Designing a minibinder against a Scalindua hemerythrin family protein

A tryptophan sits on a helical face of our target, a hemerythrin family protein from Scalindua, among small hydrophobic side chains and charged neighbours. An 89-residue helical minibinder is modelled against this face. Every structure and binding effect here comes from computation, not measurement.

Target: MIKWDDKYSVNVSMIDEGHKKFIDLINKAARVQKDNNKRASAISEILIEITTFSKKHFRTEETCMVDCKYHDYKSHKDEHNRFSEIIPDYWEELADNELKVIDAILEHLKWWLTNHIQGTDRKYVDCFNKNGLK

Starting binder: MEDEDEEEEDEREFYREVIEETLAFLRMAFERRMEKNPNSPASKEVKAEFHDAVADFEERIAESDDDPDESYEYLVEMFNKMFELLRRL

A model of the two together, with the target as the first chain:
Amino acid sequence: MIKWDDKYSVNVSMIDEGHKKFIDLINKAARVQKDNNKRASAISEILIEITTFSKKHFRTEETCMVDCKYHDYKSHKDEHNRFSEIIPDYWEELADNELKVIDAILEHLKWWLTNHIQGTDRKYVDCFNKNGLK
Amino acid sequence: MEDEDEEEEDEREFYREVIEETLAFLRMAFERRMEKNPNSPASKEVKAEFHDAVADFEERIAESDDDPDESYEYLVEMFNKMFELLRRL
């Protein structure tokens, strides 16, 4: 169970709320991994939630980057686009191996928290705060 | 008041986009599995059923008032139908 910690914050409350929801999704995926009851249905819900999150949260971040004229906008958006490229593979594989899919999803989400949220997202903080986003 | 109307319209457009993207992902998954056995009788039959199911869901979504709760129910129904089709391949 991953708990929110201020070390995850990017000093923009609207974006921090999105990251809190992402951590909740990691924790939900971990529960699904441990419980095989109706697992295919639970995984499909997670995939839909990942799609919902990525469209809303990435749109929010990208709008802020454009408004603040963030220097690395293109590279950051490329990471966002790559996040979703694997989702069709998960839908395809779900018909064959539910446990393999949920393991892969959980690993993907944890990797995103460590590398994108705690890494790439940190790079925009000074730009956003200088432009009044808090 | 105008701001509230714009927010509701943006939210409806957002859920439509989520539904369309999920359908696109499922269609890609289906096509990839079909490519493994493109000419089998089962694949041809399931392909027809998949095409009809997608058309039906797109029509239902276009006719809905884009109610978020109804949109989520449609996504769940869509998944269950598509998942059953994928398992037959």

Substitutions are always in the binder. Each mutant is built on and compared with the current lead, initially the starting binder.

Binder L26 rests against target W91, while Y72 grazes target E45 and I48. Would L26Y with Y72H make a stronger or weaker binder?

Prediction: Weaker. Y26 only brushes W91 and H72 only brushes target E49, while binder A29 also leaves W91. Poorer packing around the tryptophan may be the cost.

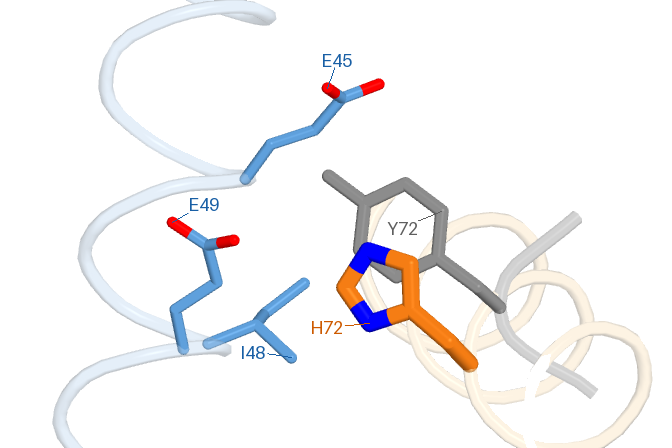
Y72H near target E45, I48 and E49, with the old side chain gray, the new one orange and target residues blue. Dashes in these pictures mark polar contacts in a single prediction; only those that persist from model to model count as bonds in the text.

Binder R32 pairs with target D89 and touches E92; F79 lies against target S44 and W91. With R32S and F79Y, does the binder hold on any differently?

Prediction: Yes, it loses hold. Y79 trades S44 for target I48, and S32 makes no lasting contact. Losing a salt bridge to this acidic patch plausibly contributes.

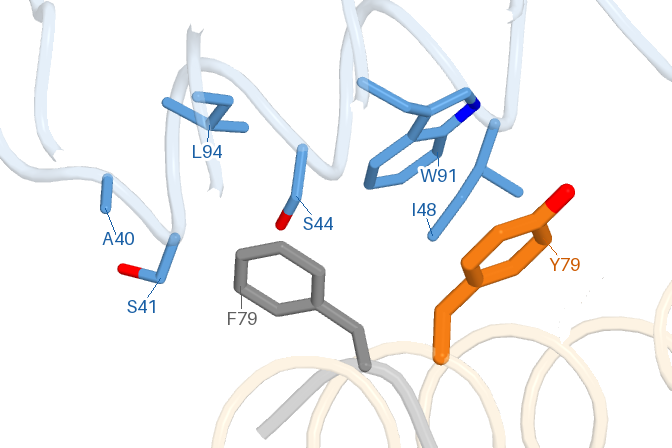
F79Y with target S44, I48 and W91.

Binder F25 covers target I87 and P88, while R33 hydrogen-bonds to the backbone of target E92 and pairs with D96. Does F25L with R33A outperform the lead?

Prediction: No, it is on par, and the lead stays. L25 meets P88 and W91, and A33 skims target A95 and D96. New contacts elsewhere, including binder Y15 with target K56, may offset the losses.

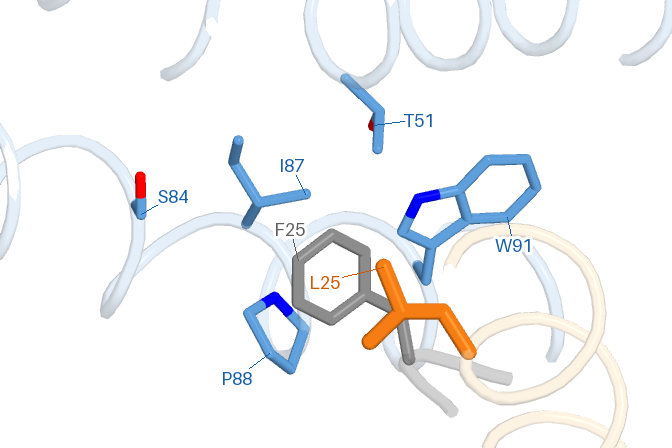
F25L with target I87, P88 and W91.

Binder E17 touches target K55 and pairs with R59; L26 meets target W91. Would E17T with L26M bind more strongly or more weakly?

Prediction: More weakly. T17 loses its partners, and although M26 keeps W91, binder A29 slips off target W91 and E92. Either disturbance could matter.

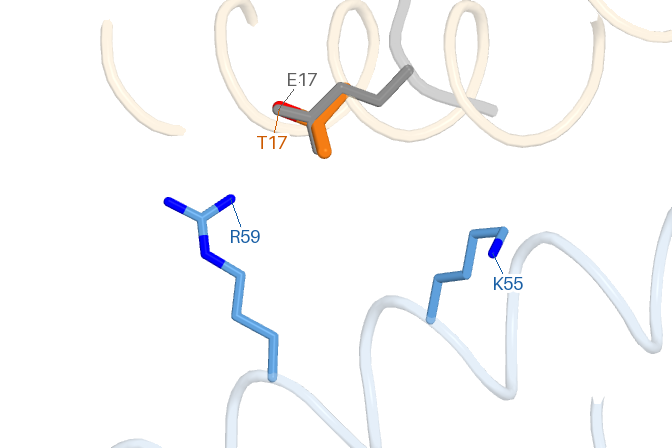
E17T with target K55 and R59.

Binder D3 has no regular partner, and F25 covers target I87 and P88. Do D3E and F25H change the hold?

Prediction: Yes, it holds on better, and this mutant becomes the current lead. E3 stays off the target and H25 keeps the same partners, so the contacts do not explain the gain.

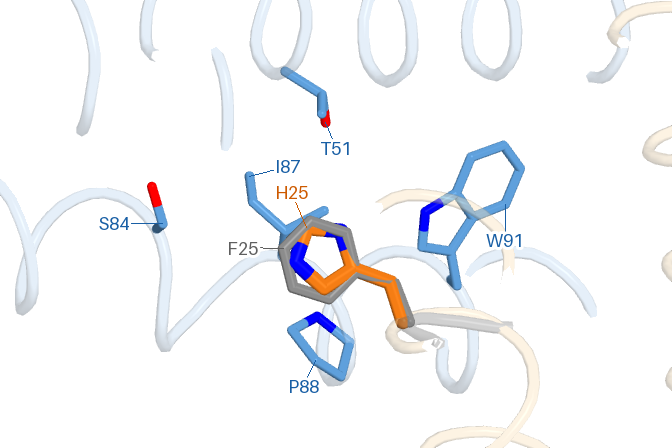
F25H with target I87, P88 and W91.

Binder L26 and A29 both touch target W91, and A29 also meets E92. Is it true that L26W with A29R beats the lead?

Prediction: No, it underperforms. W26 keeps W91, while R29 pairs with target D89, bonds to the E85 backbone and touches P88 and E92. Yet binder V18, E21 and H25 lose contacts, suggesting that the added bulk displaces the first helix.

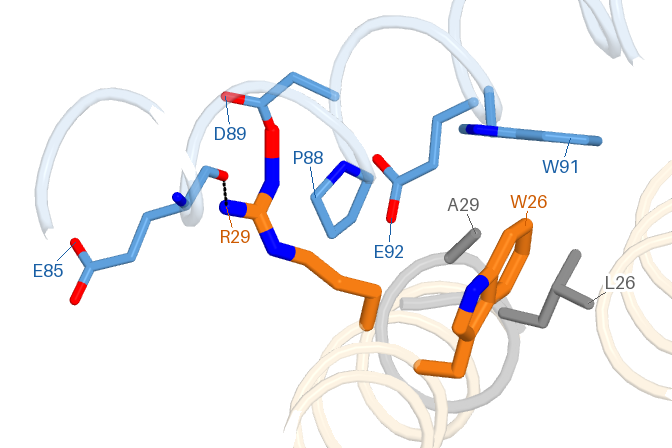
A29R and L26W with target E85, P88, D89, W91 and E92.

Binder A29 sits against target W91 and E92, and K36 began paired with E92. Would A29K with K36H be stronger or weaker?

Prediction: Much weaker. K29 forms salt bridges with target D89 and E92, but H36 is disengaged, and binder H25 and M28 lose target I87 and P88, respectively. The new charge pairs apparently cannot repay the disruption.

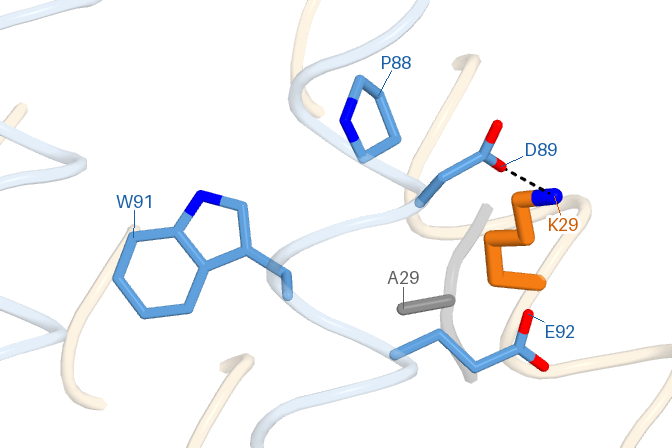
A29K with target P88, D89, W91 and E92.

Binder E21 touches target T51 and pairs with K55; F83 contacts target A40, L94 and A95. Does swapping in E21K and F83Y alter the hold?

Prediction: Yes, it loosens. Y83 keeps its partners and adds a hydrogen bond to the L94 backbone, but K21 retains only T51. Repulsion from K55, replacing attraction, is a likely cause.

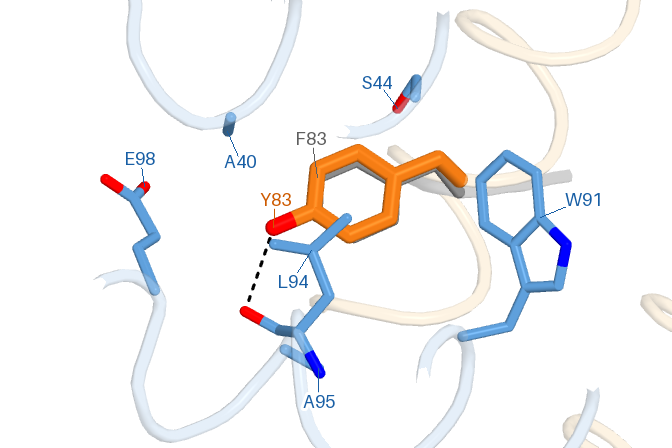
F83Y with target A40, L94 and A95.

Binder F79 lies against target S44 and W91, while R87 touches target A95 and pairs with E98. Does F79A with R87K outperform the lead?

Prediction: Yes, it does, and both substitutions carry forward. A79 meets target I48, K87 keeps only A95, and binder F83 moves from target A40 to W91. Removing a ring may let the third helix settle more comfortably.

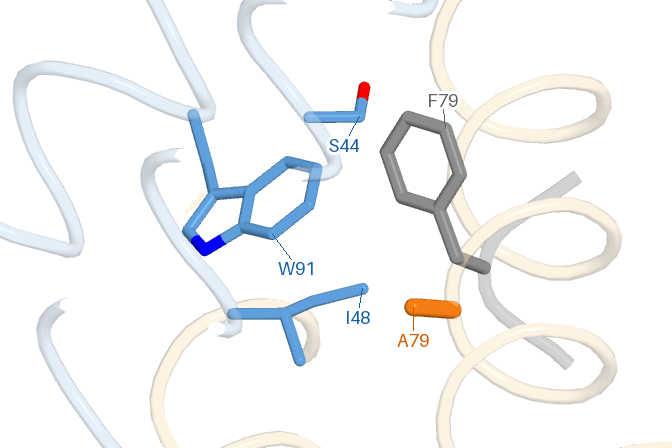
F79A with target S44, I48 and W91.

Binder E17 pairs with target R59, and L86 grazes target W91, E92 and A95. Would E17R with L86I be stronger or weaker?

Prediction: Neither; it is comparable, so the lead stays. R17 merely skims target K55, and I86 skims A95. The R59 salt bridge thus seems dispensable, which makes its loss a doubtful explanation for the earlier E17T mutant.

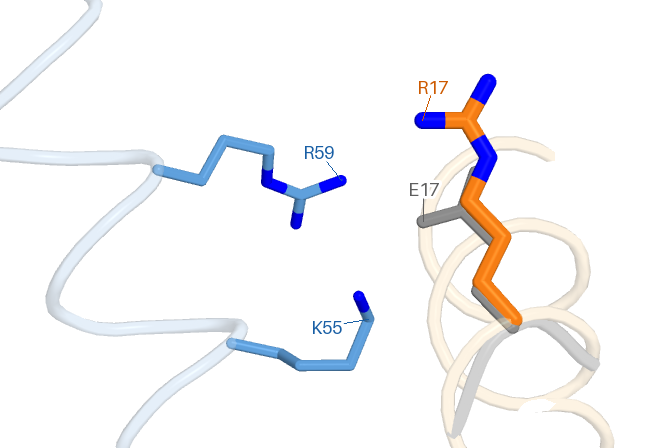
E17R with target K55 and R59.

Binder F83 contacts target W91, L94 and A95, and K87 touches A95. With F83W and K87M, is the hold any different?

Prediction: Yes, it weakens. M87 keeps A95, but W83 meets target A40 and L94 while giving up W91 and A95. The larger ring may fit poorly here.

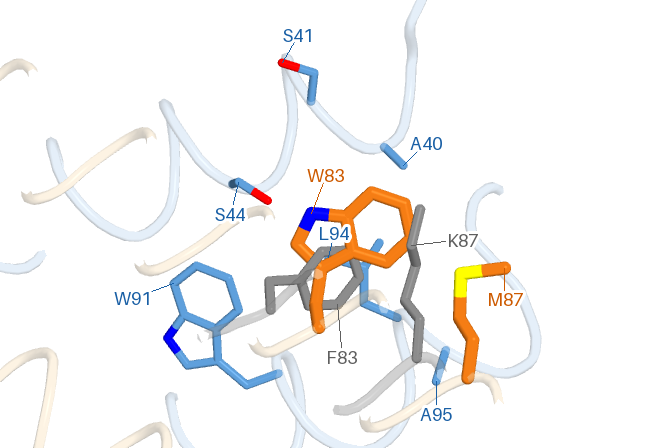
F83W and K87M with target A40, W91, L94 and A95.

Binder V18 nestles against target T52 and K55, and N80 brushes target S44. Is V18W with N80L an improvement on the lead?

Prediction: No, it falls far short. The complex cannot be modelled reliably, so no new contacts can be read. Tryptophan may overfill the valine's space, though losing the polar N80 could also matter.

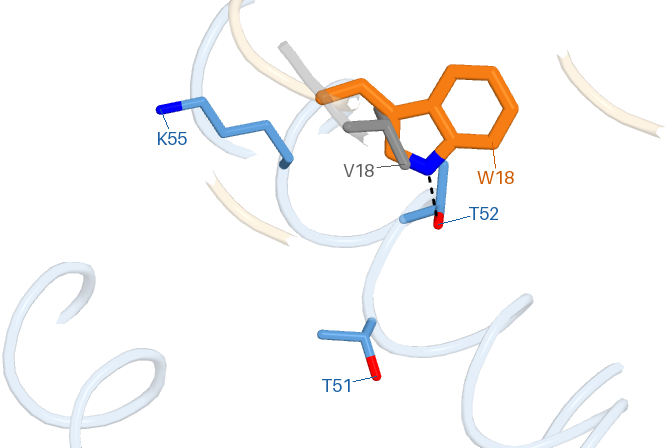
V18W with target T51, T52 and K55.

Binder F14 spans target T52, K55 and K56, and A29 meets target W91 and E92. Would F14W with A29K be stronger or weaker?

Prediction: Much weaker. No trustworthy bound arrangement emerges. A29K appears in another sharp decline, which casts suspicion on it without clearing F14W.

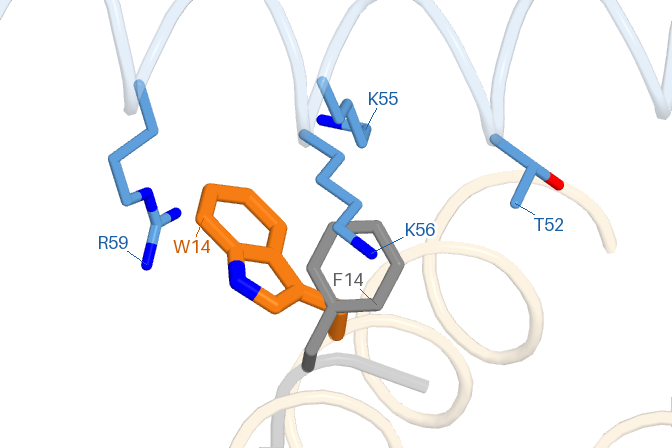
F14W with target T52, K55, K56 and R59.

Binder A79 touches target I48, and F83 contacts target W91, L94 and A95. Do A79L and F83R change the hold?

Prediction: Yes, it loses a great deal of hold. L79 adds W91, while R83 touches target A40 and L94, hydrogen-bonds to S44 and abandons W91 and A95. Crowding and a charge in a hydrophobic patch are both plausible causes.

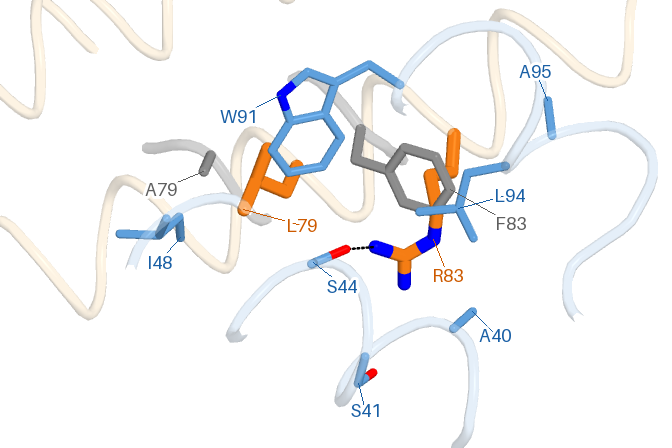
F83R and A79L with target A40, S44, I48, W91 and L94.

Binder Y15 grazes target T52, and A79 touches target I48. Does Y15M with A79F outperform the lead?

Prediction: No, it underperforms. M15 has no lasting partner. F79 meets target S44, W91 and L94, while binder F83 shifts from W91 back to target A40. This reverses the earlier rearrangement and supports a small residue at 79, although Y15M may share the blame.

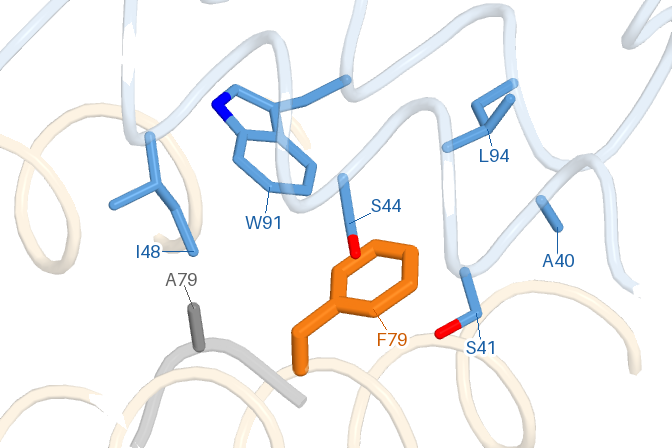
A79F with target S44, I48, W91 and L94.

Binder Y72 leans on target I48, and F83 contacts target W91, L94 and A95. Would Y72K with F83V be stronger or weaker?

Prediction: Stronger, and it becomes the current lead. K72 forms salt bridges with target E45 and E49, V83 keeps the phenylalanine's partners, and binder A79 reaches W91. Charge matching and a closer fit may both help.

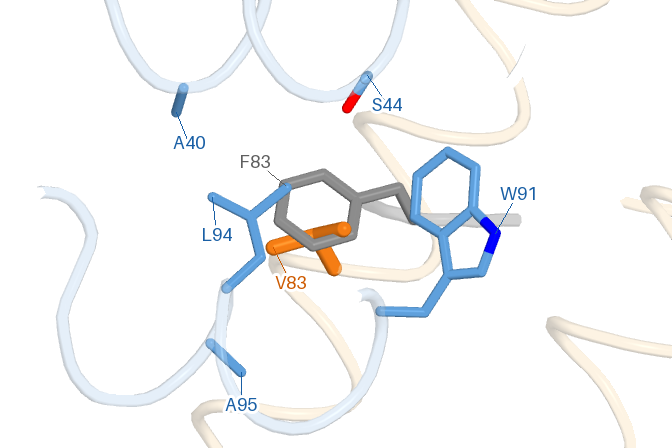
F83V with target W91, L94 and A95.

This last mutant is the best overall, carrying D3E, F25H, Y72K, F79A, F83V and R87K. It is predicted to bind far better than the starting design, with a confidently modelled interface.

Final binder: MEEEDEEEEDEREFYREVIEETLAHLRMAFERRMEKNPNSPASKEVKAEFHDAVADFEERIAESDDDPDESKEYLVEMANKMVELLKRL

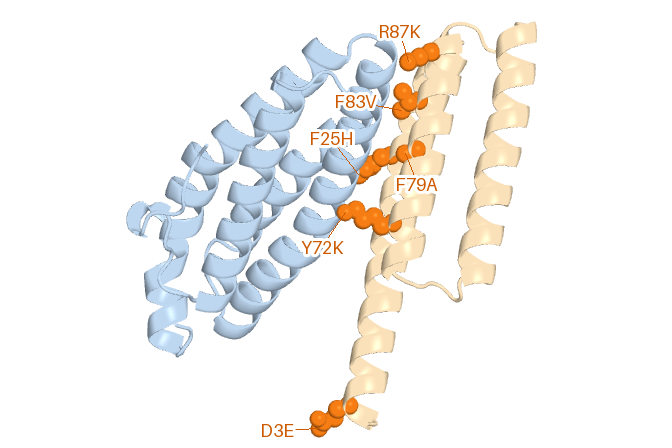
The final complex, with the target pale blue, the binder pale orange and side chains that differ from the start as orange spheres.

What does this target want? Substitutions came in pairs, so preferences at single positions are inferences. Around target W91, L94 and A95, the predictions favor compact hydrophobic side chains: binder L26, A79 and V83, with A29 nearby. Binder H25 and M28 cover the area around target P88, and L75 and V76 cover target I48. Further along, binder F14 and V18 rest against target T52, while binder N80 hydrogen-bonds to target S41 and S44.

Around this packing, the predictions favor complementary charges: binder K72 for target E45 and E49, binder R32 for target D89, binder R33 for target E92 and D96, and binder E21 for target K55. Binder position 17 appears more tolerant.

They disfavor long basic side chains at binder position 29, lysine at 21, larger replacements at 14, 18 and 26, and bulk at 79 and 83. An extra salt bridge or hydrogen bond seems to be worth little when it comes with disturbed packing nearby.